Redesigning a Minibinder against a Bacterial Glucosaminidase-like Domain

The target is a mannosyl-glycoprotein endo-beta-N-acetylglucosamidase-like domain-containing protein from Bacteria; the sequence used may be one domain of it.

Target sequence: MNISQYQWTIKTLRQSYKVKKISNFPASAMTAQAILESSYGQRTPRDIHSNKDSFNLFGIKGMGENGCVECWTREWDAKAKEYVLVKAHFRAYFNYEGSFNDYVKLISSTPRYKEALNYLDSPKQFVYELWKAGWATDWSYLEKVYKLIDQVNRIPAVLVK

Starting binder, a 76-residue minibinder: VREAKEAILRELAAALENNTDFSAESGETDPEVVEARQKAAAIFHIFRDKNGGRRLSPGTQAEIVRLVEDLIFSDD

In silico complex, binder last:
């Protein structure tokens, strides 16, 4: 992590800890997924016409508290064995707190993710169950997220407070 | 307390410039000042260790000082 990535990560981990106090969701897992899925907040979906920022850390599609954004995204085409550009609608929020809250709500209310809720005290197992249930299709997702969980866990506690 | 935090930043900047150590230990008894120094030391050692203990560039030194300033003055 460079300096700006550390700054973003510390801020995001502090917010994840606040969310954990309410939801019991694992803060290191939520932070690691947010890092991977948003590139340290640098690639949240933006509307291709209005340039509206979705604040969507997890790439959740559909309608959010602030509507949606339409943007180009890369999807794996299994037949062509390549990534292709397609238009998609991503949920929009007013801030990152909204994104975390919707992430918790989605996982808590979606039947296929139920097994992950048995591992709230085990960040890596929690992510494994999400991935197994279809949270992400990338075969390297677990390796990337596990590495980020380990990096997040090495952040000195005095910085997270 | 503000003055003590500003002194921490000046000491940090000097340690970065001179490539000398920056200790988390101090004679301070105010918990807020003690915590501010611990944060500064944590950031200092993270980036000095990543650079193999070598002197950081002036641009990187300035970024570190700004990061620590944000951490120790923005605690609400």
């Amino acid at each position: 992590m460079n300096i700006s990535q550390y700054q973003w990560t510390i801020k995001t981990l502090r917010q994840s800890y606040k969310v954990k106090k309410i939801s019991n969701f694992p803060a290191s897992a939520m932070t690691a997924q947010a890092i991977l899925e948003s590139s340290y907040g640098q690639r949240t979906p933006r509307d291709i016409h209005s340039n509206k920022d979705s604040f969507n850390l997890f790439g959740i599609k559909g309608m959010g508290e602030n509507g949606c954004v339409e943007c180009w995204t890369r999807e794996w085409d299994a037949k062509a064995k390549e990534y292709v550009l397609v238009k998609a609608h991503f949920r929009a929020y007013f801030n990152y707190e909204g994104s975390f809250n919707d992430y918790v709500k989605l996982i808590s209310s979606t039947p296929r993710y139920k097994e992950a809720l048995n591992y709230l005290d085990s960040p890596k197992q929690f992510v494994y169950e999400l991935w197994k249930a279809g949270w992400a299709t990338d075969w390297s997702y677990l390796e990337k997220v596990y590495k980020l969980i380990d990096q997040v866990n090495r952040i000195p506690a005095v910085l997270v407070k | 307390v503000r003055e003590a935090k500003e002194a921490i930043l000046r000491e940090l900047a000097a340690a970065l410039e001179n490539n000398t150590d920056f200790s988390a230990e101090s004679g301070e008894t105010d918990p807020e000042v003690v915590e501010a120094r611990q944060k500064a030391a944590a950031i200092f050692h993270i980036f000095r260790d990543k650079n193999g203990g070598r002197r950081l560039s002036p641009g990187t030194q300035a970024e570190i000082v700004r990061l620590v300033e944000d951490l120790i003055f923005s605690d609400d």

The structures and the changes in binding described here are all computed by a model; none has been observed in an experiment.

1. The first round makes three mutations to the starting design: alanine in place of Lys39, lysine in place of Ile46 and methionine in place of Leu67. Lys39, on the binder's second helix, lies against the target's Val158 and Leu159 but also near two residues of its own charge, the target's Arg14 and Lys161. Ile46, on the same helix, packs against the target's Tyr6 and Pro156, and Leu67, on the third helix, against its Gln7. Together the mutations are predicted to strengthen binding, and all three are carried forward. Ala39 keeps only a light touch on Val158 and Leu159, Lys46 keeps Tyr6 but loses Pro156, and Met67 now reaches Ile3 and Tyr6 as well as Gln7. Relief of the charge repulsion around Lys39 may contribute, though the three effects cannot be separated.

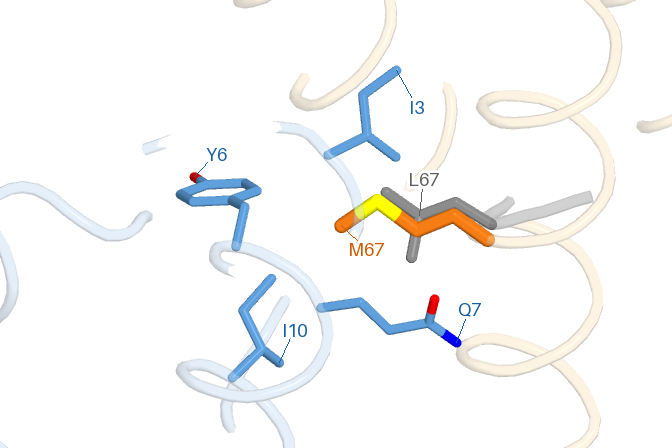
Methionine in place of Leu67, with the old side chain in gray, the new one in orange and the target's Ile3, Tyr6, Gln7 and Ile10 in blue. Dashes in these pictures mark polar contacts in a single prediction; the description keeps to bonds found in a majority of the models.

2. Next come isoleucine in place of Lys50 and tyrosine in place of Asp76. The side chain of Lys50, on the second helix, hydrogen-bonds to the backbone of the target's Met1. Asp76, the last residue of the binder's C-terminal tail, has no steady contact. The pair is a better predicted binder than the running best, and both mutations are kept. Ile50 touches nothing steadily, so the hydrogen bond is gone, while Tyr76 packs against the target's Arg14 and Lys161. The new aromatic contact in the tail probably outweighs the lost bond.

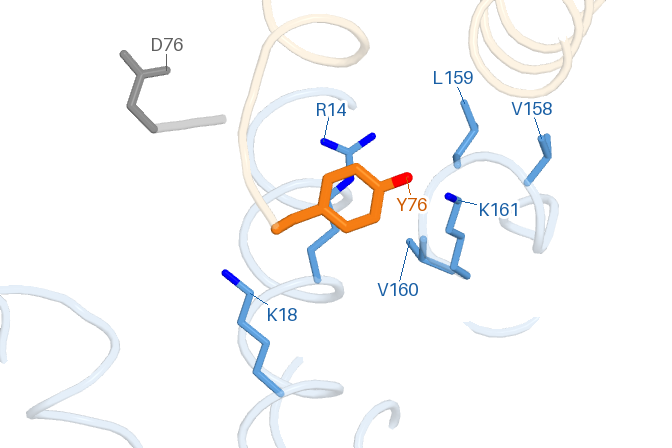
Tyrosine in place of Asp76, the old binder laid onto the new pose, with the target's Arg14, Lys18, Val158, Leu159, Val160 and Lys161.

3. This round combines valine in place of Thr60, threonine in place of Met67 and tyrosine in place of Ser74. Thr60, on the third helix, grazes the target's Ile3; Met67 packs against Ile3, Tyr6 and Gln7; Ser74, in the tail, grazes Arg14. The combination is predicted to weaken binding greatly, and the running best stands. Val60 has no steady contact, and Tyr74 does no more than Ser74 did. Thr67 gains a hydrogen bond to Gln7 but no longer reaches Tyr6. Threonine is smaller than methionine and fills less space, which may be part of the loss.

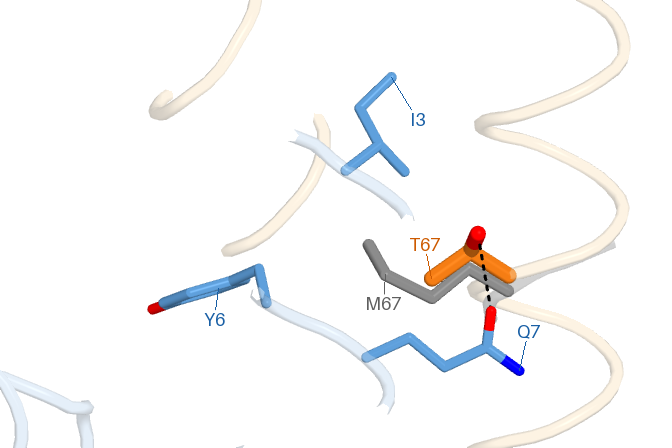
Threonine in place of Met67, with the target's Ile3, Tyr6 and Gln7.

4. A single mutation follows: isoleucine in place of Gln38, a second-helix residue that packs against the target's Val158. It is computed to be unfavorable, so Gln38 stays. Ile38 still packs against Val158, but neighboring Ala42 loses its contact with Pro156. A greasy side chain facing valine looks sensible on paper, and the contacts do not clearly explain why it does worse here.

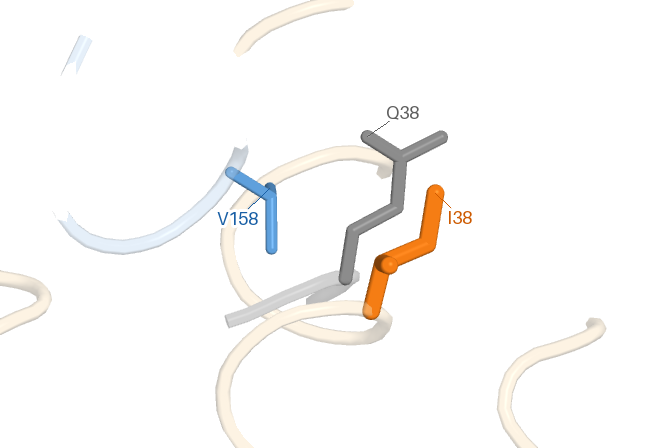
Isoleucine in place of Gln38, with the target's Val158.

5. Position 74 returns, alone this time, with aspartate in place of Ser74. The serine only grazes the target's Arg14. The variant is predicted to bind much better and becomes the running best. Asp74 forms a salt bridge with Arg14, and Tyr76, two residues along, now also packs against Val160. The likely reason is charge: an acidic side chain suits a basic residue that serine could only brush.

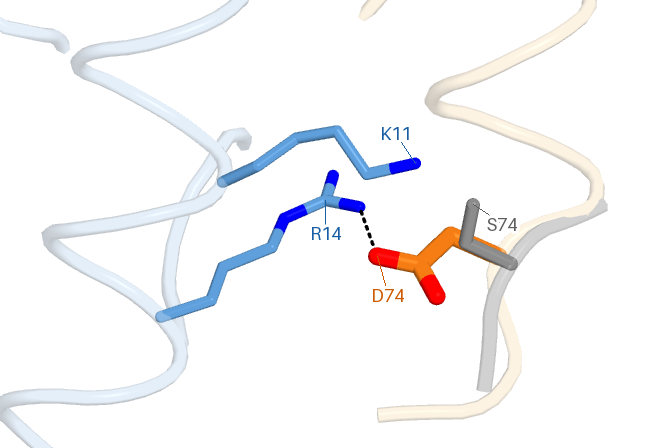
Aspartate in place of Ser74, with the target's Lys11 and Arg14.

6. Three mutations are tried together: serine in place of Pro58, alanine in place of Val68 and aspartate in place of Tyr76. Pro58 and Val68, both on the third helix, have no steady contact with the target. Tyr76 packs against Arg14, Val160 and Lys161, and its side chain hydrogen-bonds to the backbone of Lys161. The set is a much poorer predicted binder and is dropped. Ser58 and Ala68 remain without contact, while Asp76 meets only the target's Lys18. Losing the tyrosine's broad contact is the most visible change, though the other two mutations could also matter, for instance to the binder's own fold.

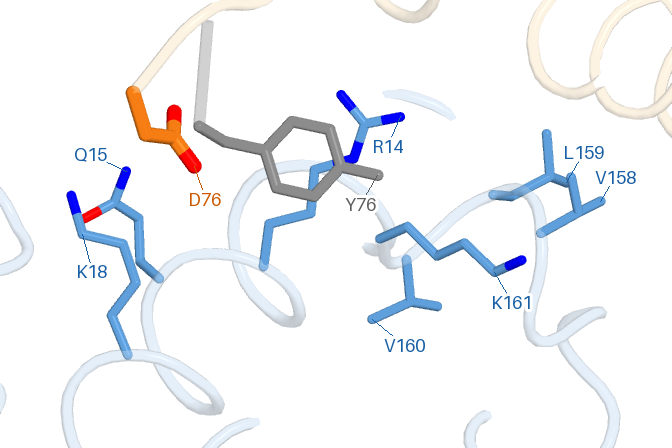
Aspartate in place of Tyr76, with the target's Arg14, Gln15, Lys18, Val158, Leu159, Val160 and Lys161.

7. Isoleucine in place of Glu63 is tested by itself. Glu63, on the third helix, packs against the target's Ile3. Binding is predicted to be much weaker, and the glutamate is retained. Ile63 still packs against Ile3, and Ala42, Ile43 and Tyr76 even pick up contacts. However, Asp70, farther along the helix, loses its salt bridge with the target's Lys11 and its hydrogen bond to Gln7. The loss of those polar links probably costs more than the added packing returns.

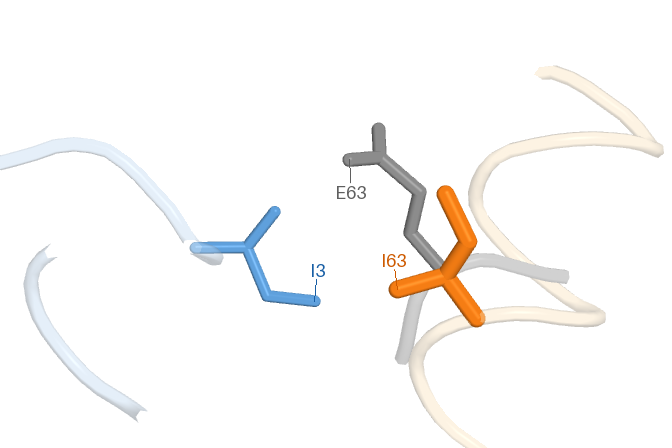
Isoleucine in place of Glu63, with the target's Ile3.

8. The next set is isoleucine in place of Ala39, tryptophan in place of Phe47 and glutamate in place of Asp74. Ala39 lightly touches the target's Val158 and Leu159, Phe47 on the second helix packs against Ile3 and Tyr6, and Asp74 holds its salt bridge with Arg14. Taken together, these are computed to be unfavorable, and the running best is unchanged. The direct contacts survive: Ile39 packs more fully, Trp47 meets the same two residues and Glu74 keeps the salt bridge. Elsewhere, Leu71 loses Lys11 and Tyr76 loses Val160. The larger side chains may disturb a close fit, but no single mutation can be blamed.

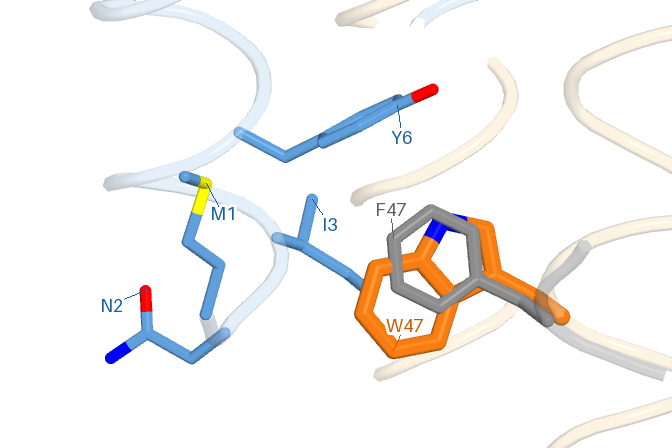
Tryptophan in place of Phe47, with the target's Met1, Asn2, Ile3 and Tyr6.

9. Threonine in place of Ala39, glutamine in place of Glu63 and tyrosine in place of Leu71 are combined here. Ala39 and Glu63 have the contacts already described. Leu71, on the third helix, packs against the target's Ile10, Lys11 and Arg14, and its backbone hydrogen-bonds to Arg14. The trio is predicted to bind much worse and is not kept. The model cannot place this variant on the target with confidence, so there are no new contacts to interpret and no basis for singling out one mutation.

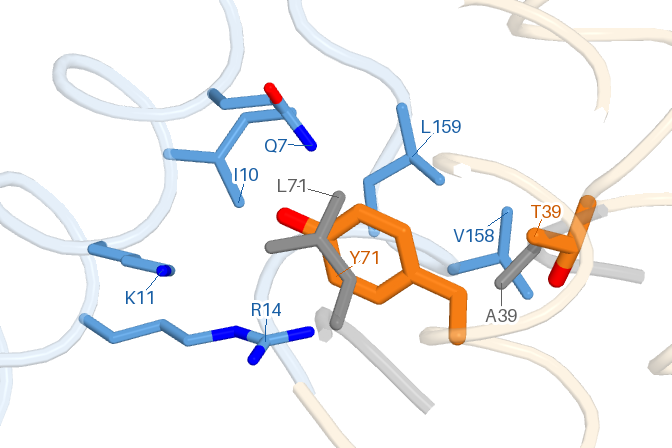
Tyrosine in place of Leu71 and threonine in place of Ala39, with the target's Gln7, Ile10, Lys11, Arg14, Val158 and Leu159.

10. Now tyrosine in place of Ala42, phenylalanine in place of Glu63 and proline in place of Leu71 are made at once. Ala42, on the second helix, packs against the target's Pro156; Glu63 sits on Ile3, and Leu71 on Ile10, Lys11 and Arg14. The result is a poorer predicted binder, and the running best remains. The binder also settles in a different pose. Tyr42 contacts Arg154 and Pro156, and Phe63 contacts Gln7, Ile10 and Lys11, but Pro71 only grazes Arg14. Proline fits poorly within a helix, which may contribute.

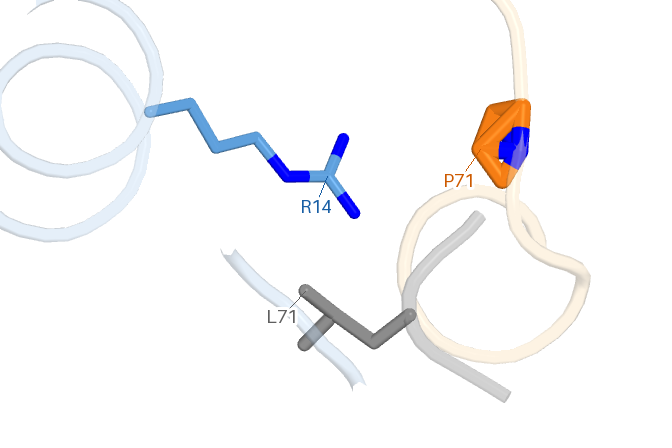
Proline in place of Leu71, the old binder laid onto the new pose, with the target's Arg14.

11. Glutamine in place of Ile50, leucine in place of Thr60 and leucine in place of Ile64 make up this round. Ile50 has no steady contact, Thr60 only grazes the target's Ile3, and Ile64, also on the third helix, packs against that same residue. The trio is predicted to strengthen binding, and all three mutations join the running best. Leu60 now packs against Ile3 while Leu64 merely grazes it, so the two exchange roles. Gln50 lightly touches Met1, Glu35 gains Val158 and Phe47 gains Asn2. Leucine's larger nonpolar surface at position 60 is a plausible contributor, not an isolated one.

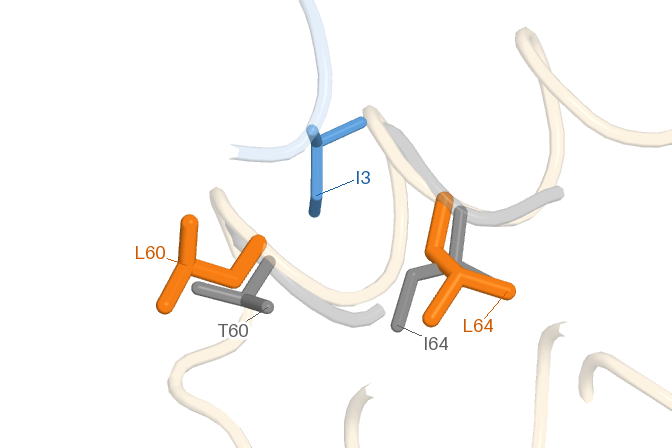
Leucine in place of Thr60 and leucine in place of Ile64, with the target's Ile3.

12. Alanine in place of Glu63, glutamate in place of Asp74 and aspartate in place of Tyr76 are tried together. In the running best, Glu63 packs against the target's Ile3, Asp74 forms salt bridges with both Lys11 and Arg14, and Tyr76 covers Arg14, Val160 and Lys161. Binding is predicted to be much weaker, and none is kept. Ala63 still meets Ile3, Glu74 pairs with Arg14 alone, and Asp76 has no steady contact. The tail has lost both its aromatic packing and one of its charge pairs, a likely part of the cost.

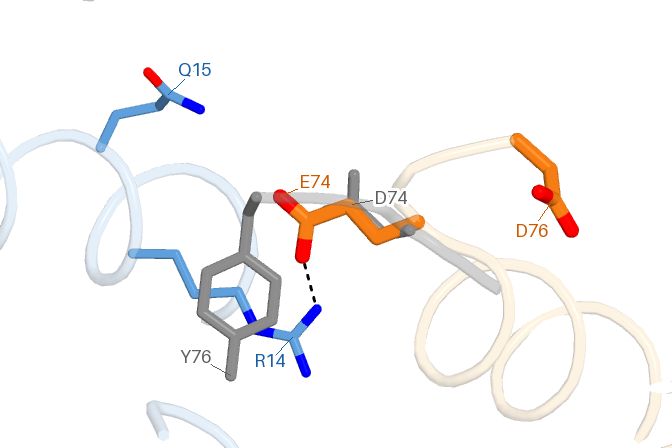
Aspartate in place of Tyr76 and glutamate in place of Asp74, the old binder laid onto the new pose, with the target's Arg14 and Gln15.

13. Here the mutations are arginine in place of Gln38, asparagine in place of Gln50 and valine in place of Leu60. Gln38 packs against the target's Val158, Gln50 grazes Met1 and Leu60 packs against Ile3. The combination is a poorer predicted binder, leaving the running best as it was. Arg38 and Val60 only graze their former partners, and Asn50 reaches nothing steadily. Leu64 recovers Ile3, but Glu35 loses Val158 and Phe47 loses Asn2. Several small losses of packing may add up.

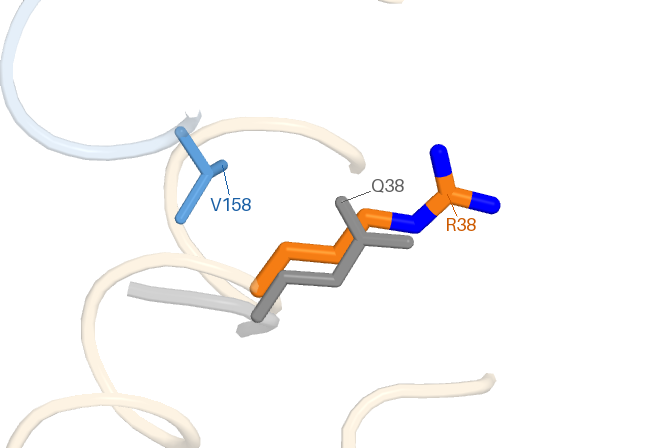
Arginine in place of Gln38, with the target's Val158.

14. Glutamate in place of Phe47, glutamine in place of Leu60 and aspartate in place of Glu63 all fall around the target's Ile3. Each original residue packs against it, and Phe47 also covers Asn2 and Tyr6. The set is predicted to bind much worse and is discarded. No reliable placement on the target emerges, so new contacts cannot be read. Putting polar or charged groups where Phe47 and Leu60 met a nonpolar residue is a reasonable suspect.

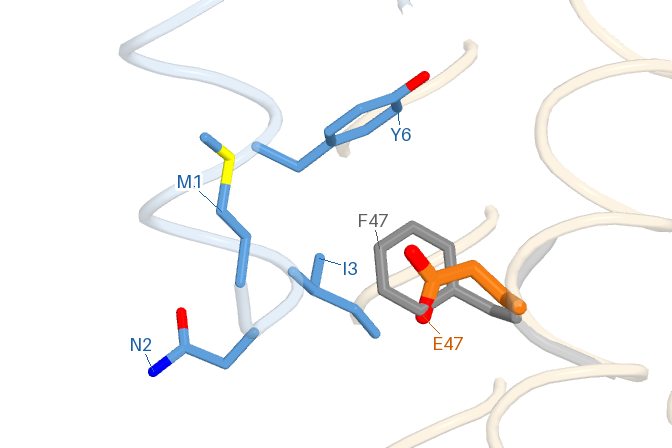
Glutamate in place of Phe47, the variant laid onto the earlier design's pose, with the target's Met1, Asn2, Ile3 and Tyr6.

15. Methionine in place of Leu71 is made alone. Leu71 packs against the target's Ile10, Lys11 and Arg14, with its backbone hydrogen-bonded to Arg14. This modest-looking swap is computed to be highly unfavorable, and Leu71 stays. Met71 packs against Ile10 and Leu159, without the contacts to Lys11 and Arg14 or the backbone hydrogen bond. Asp70 no longer packs against Lys11, and Tyr76 loses Arg14 and Val160. The flexible methionine apparently does not replace leucine's fit here.

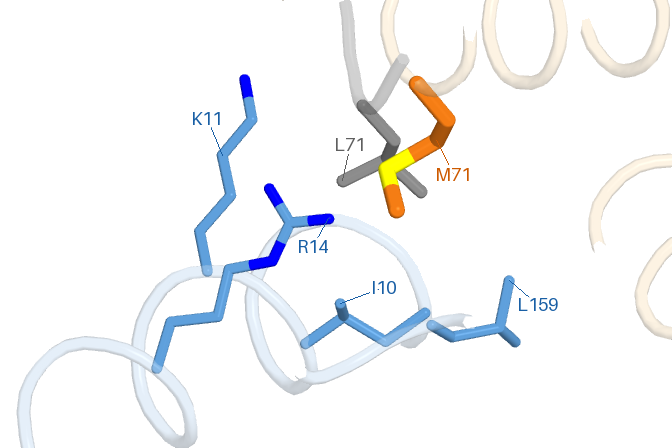
Methionine in place of Leu71, with the target's Ile10, Lys11, Arg14 and Leu159.

16. The last round joins aspartate in place of Leu60, phenylalanine in place of Leu71 and valine in place of Tyr76. The original residues meet Ile3; Ile10, Lys11 and Arg14; and Arg14, Val160 and Lys161, respectively. Together the mutations are predicted to weaken binding greatly, and the running best stands. Asp60 still touches Ile3, Phe71 meets Arg14 and Leu159, and Val76 has no steady contact. Valine is too small to replace the tyrosine's reach, probably one cost among several.

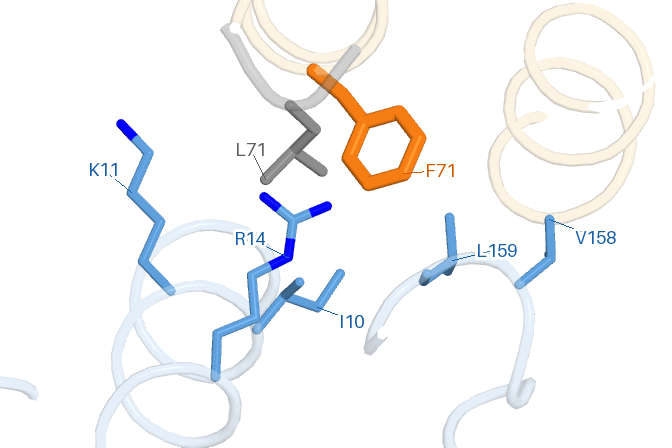
Phenylalanine in place of Leu71, with the target's Ile10, Lys11, Arg14, Val158 and Leu159.

The overall best is therefore the design from round 11, predicted to bind much better than the starting one.

Final binder sequence: VREAKEAILRELAAALENNTDFSAESGETDPEVVEARQAAAAIFHKFRDQNGGRRLSPGLQAELVRMVEDLIFDDY

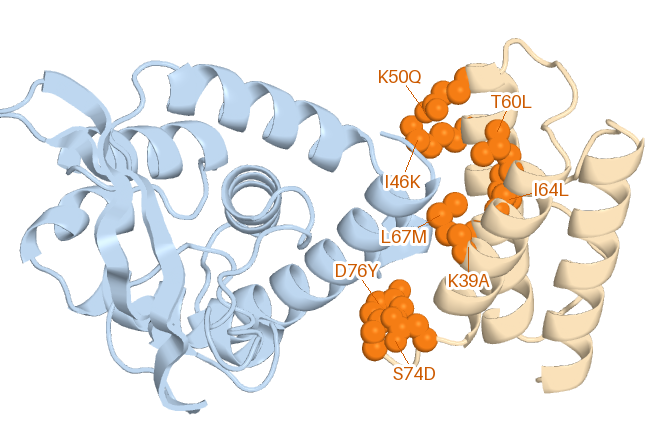
The whole final complex, with the target in pale blue, the binder in pale orange and the side chains that differ from the start as orange spheres.

What this target wants from a binder, as far as the predictions go, is a nonpolar core with acidic and aromatic groups at its edge. Around the target's Ile3 and Tyr6, they favor Phe47, Leu60 and Met67; smaller or polar replacements at 60 and 67 appear only in losing combinations. Leu71 deserves protection: methionine alone is costly, and tyrosine, proline and phenylalanine fare no better in company. Near the basic Lys11 and Arg14, an acidic residue is favored at 74, where aspartate has the clearest support; glutamate appears only in losing sets. Asp70 also pairs with Lys11. The tail's end favors tyrosine, which packs against Arg14, Val160 and Lys161; aspartate and valine there lose, always alongside other mutations. Glu63 and Gln38 are best left alone, since isoleucine does worse at each even by itself. Small alanines at 39 and 42 seem to suit the second helix, though bulkier choices were tested only in groups. The main things to avoid are positive charge facing Arg14 and Lys161, and added greasiness that costs the polar links nearby.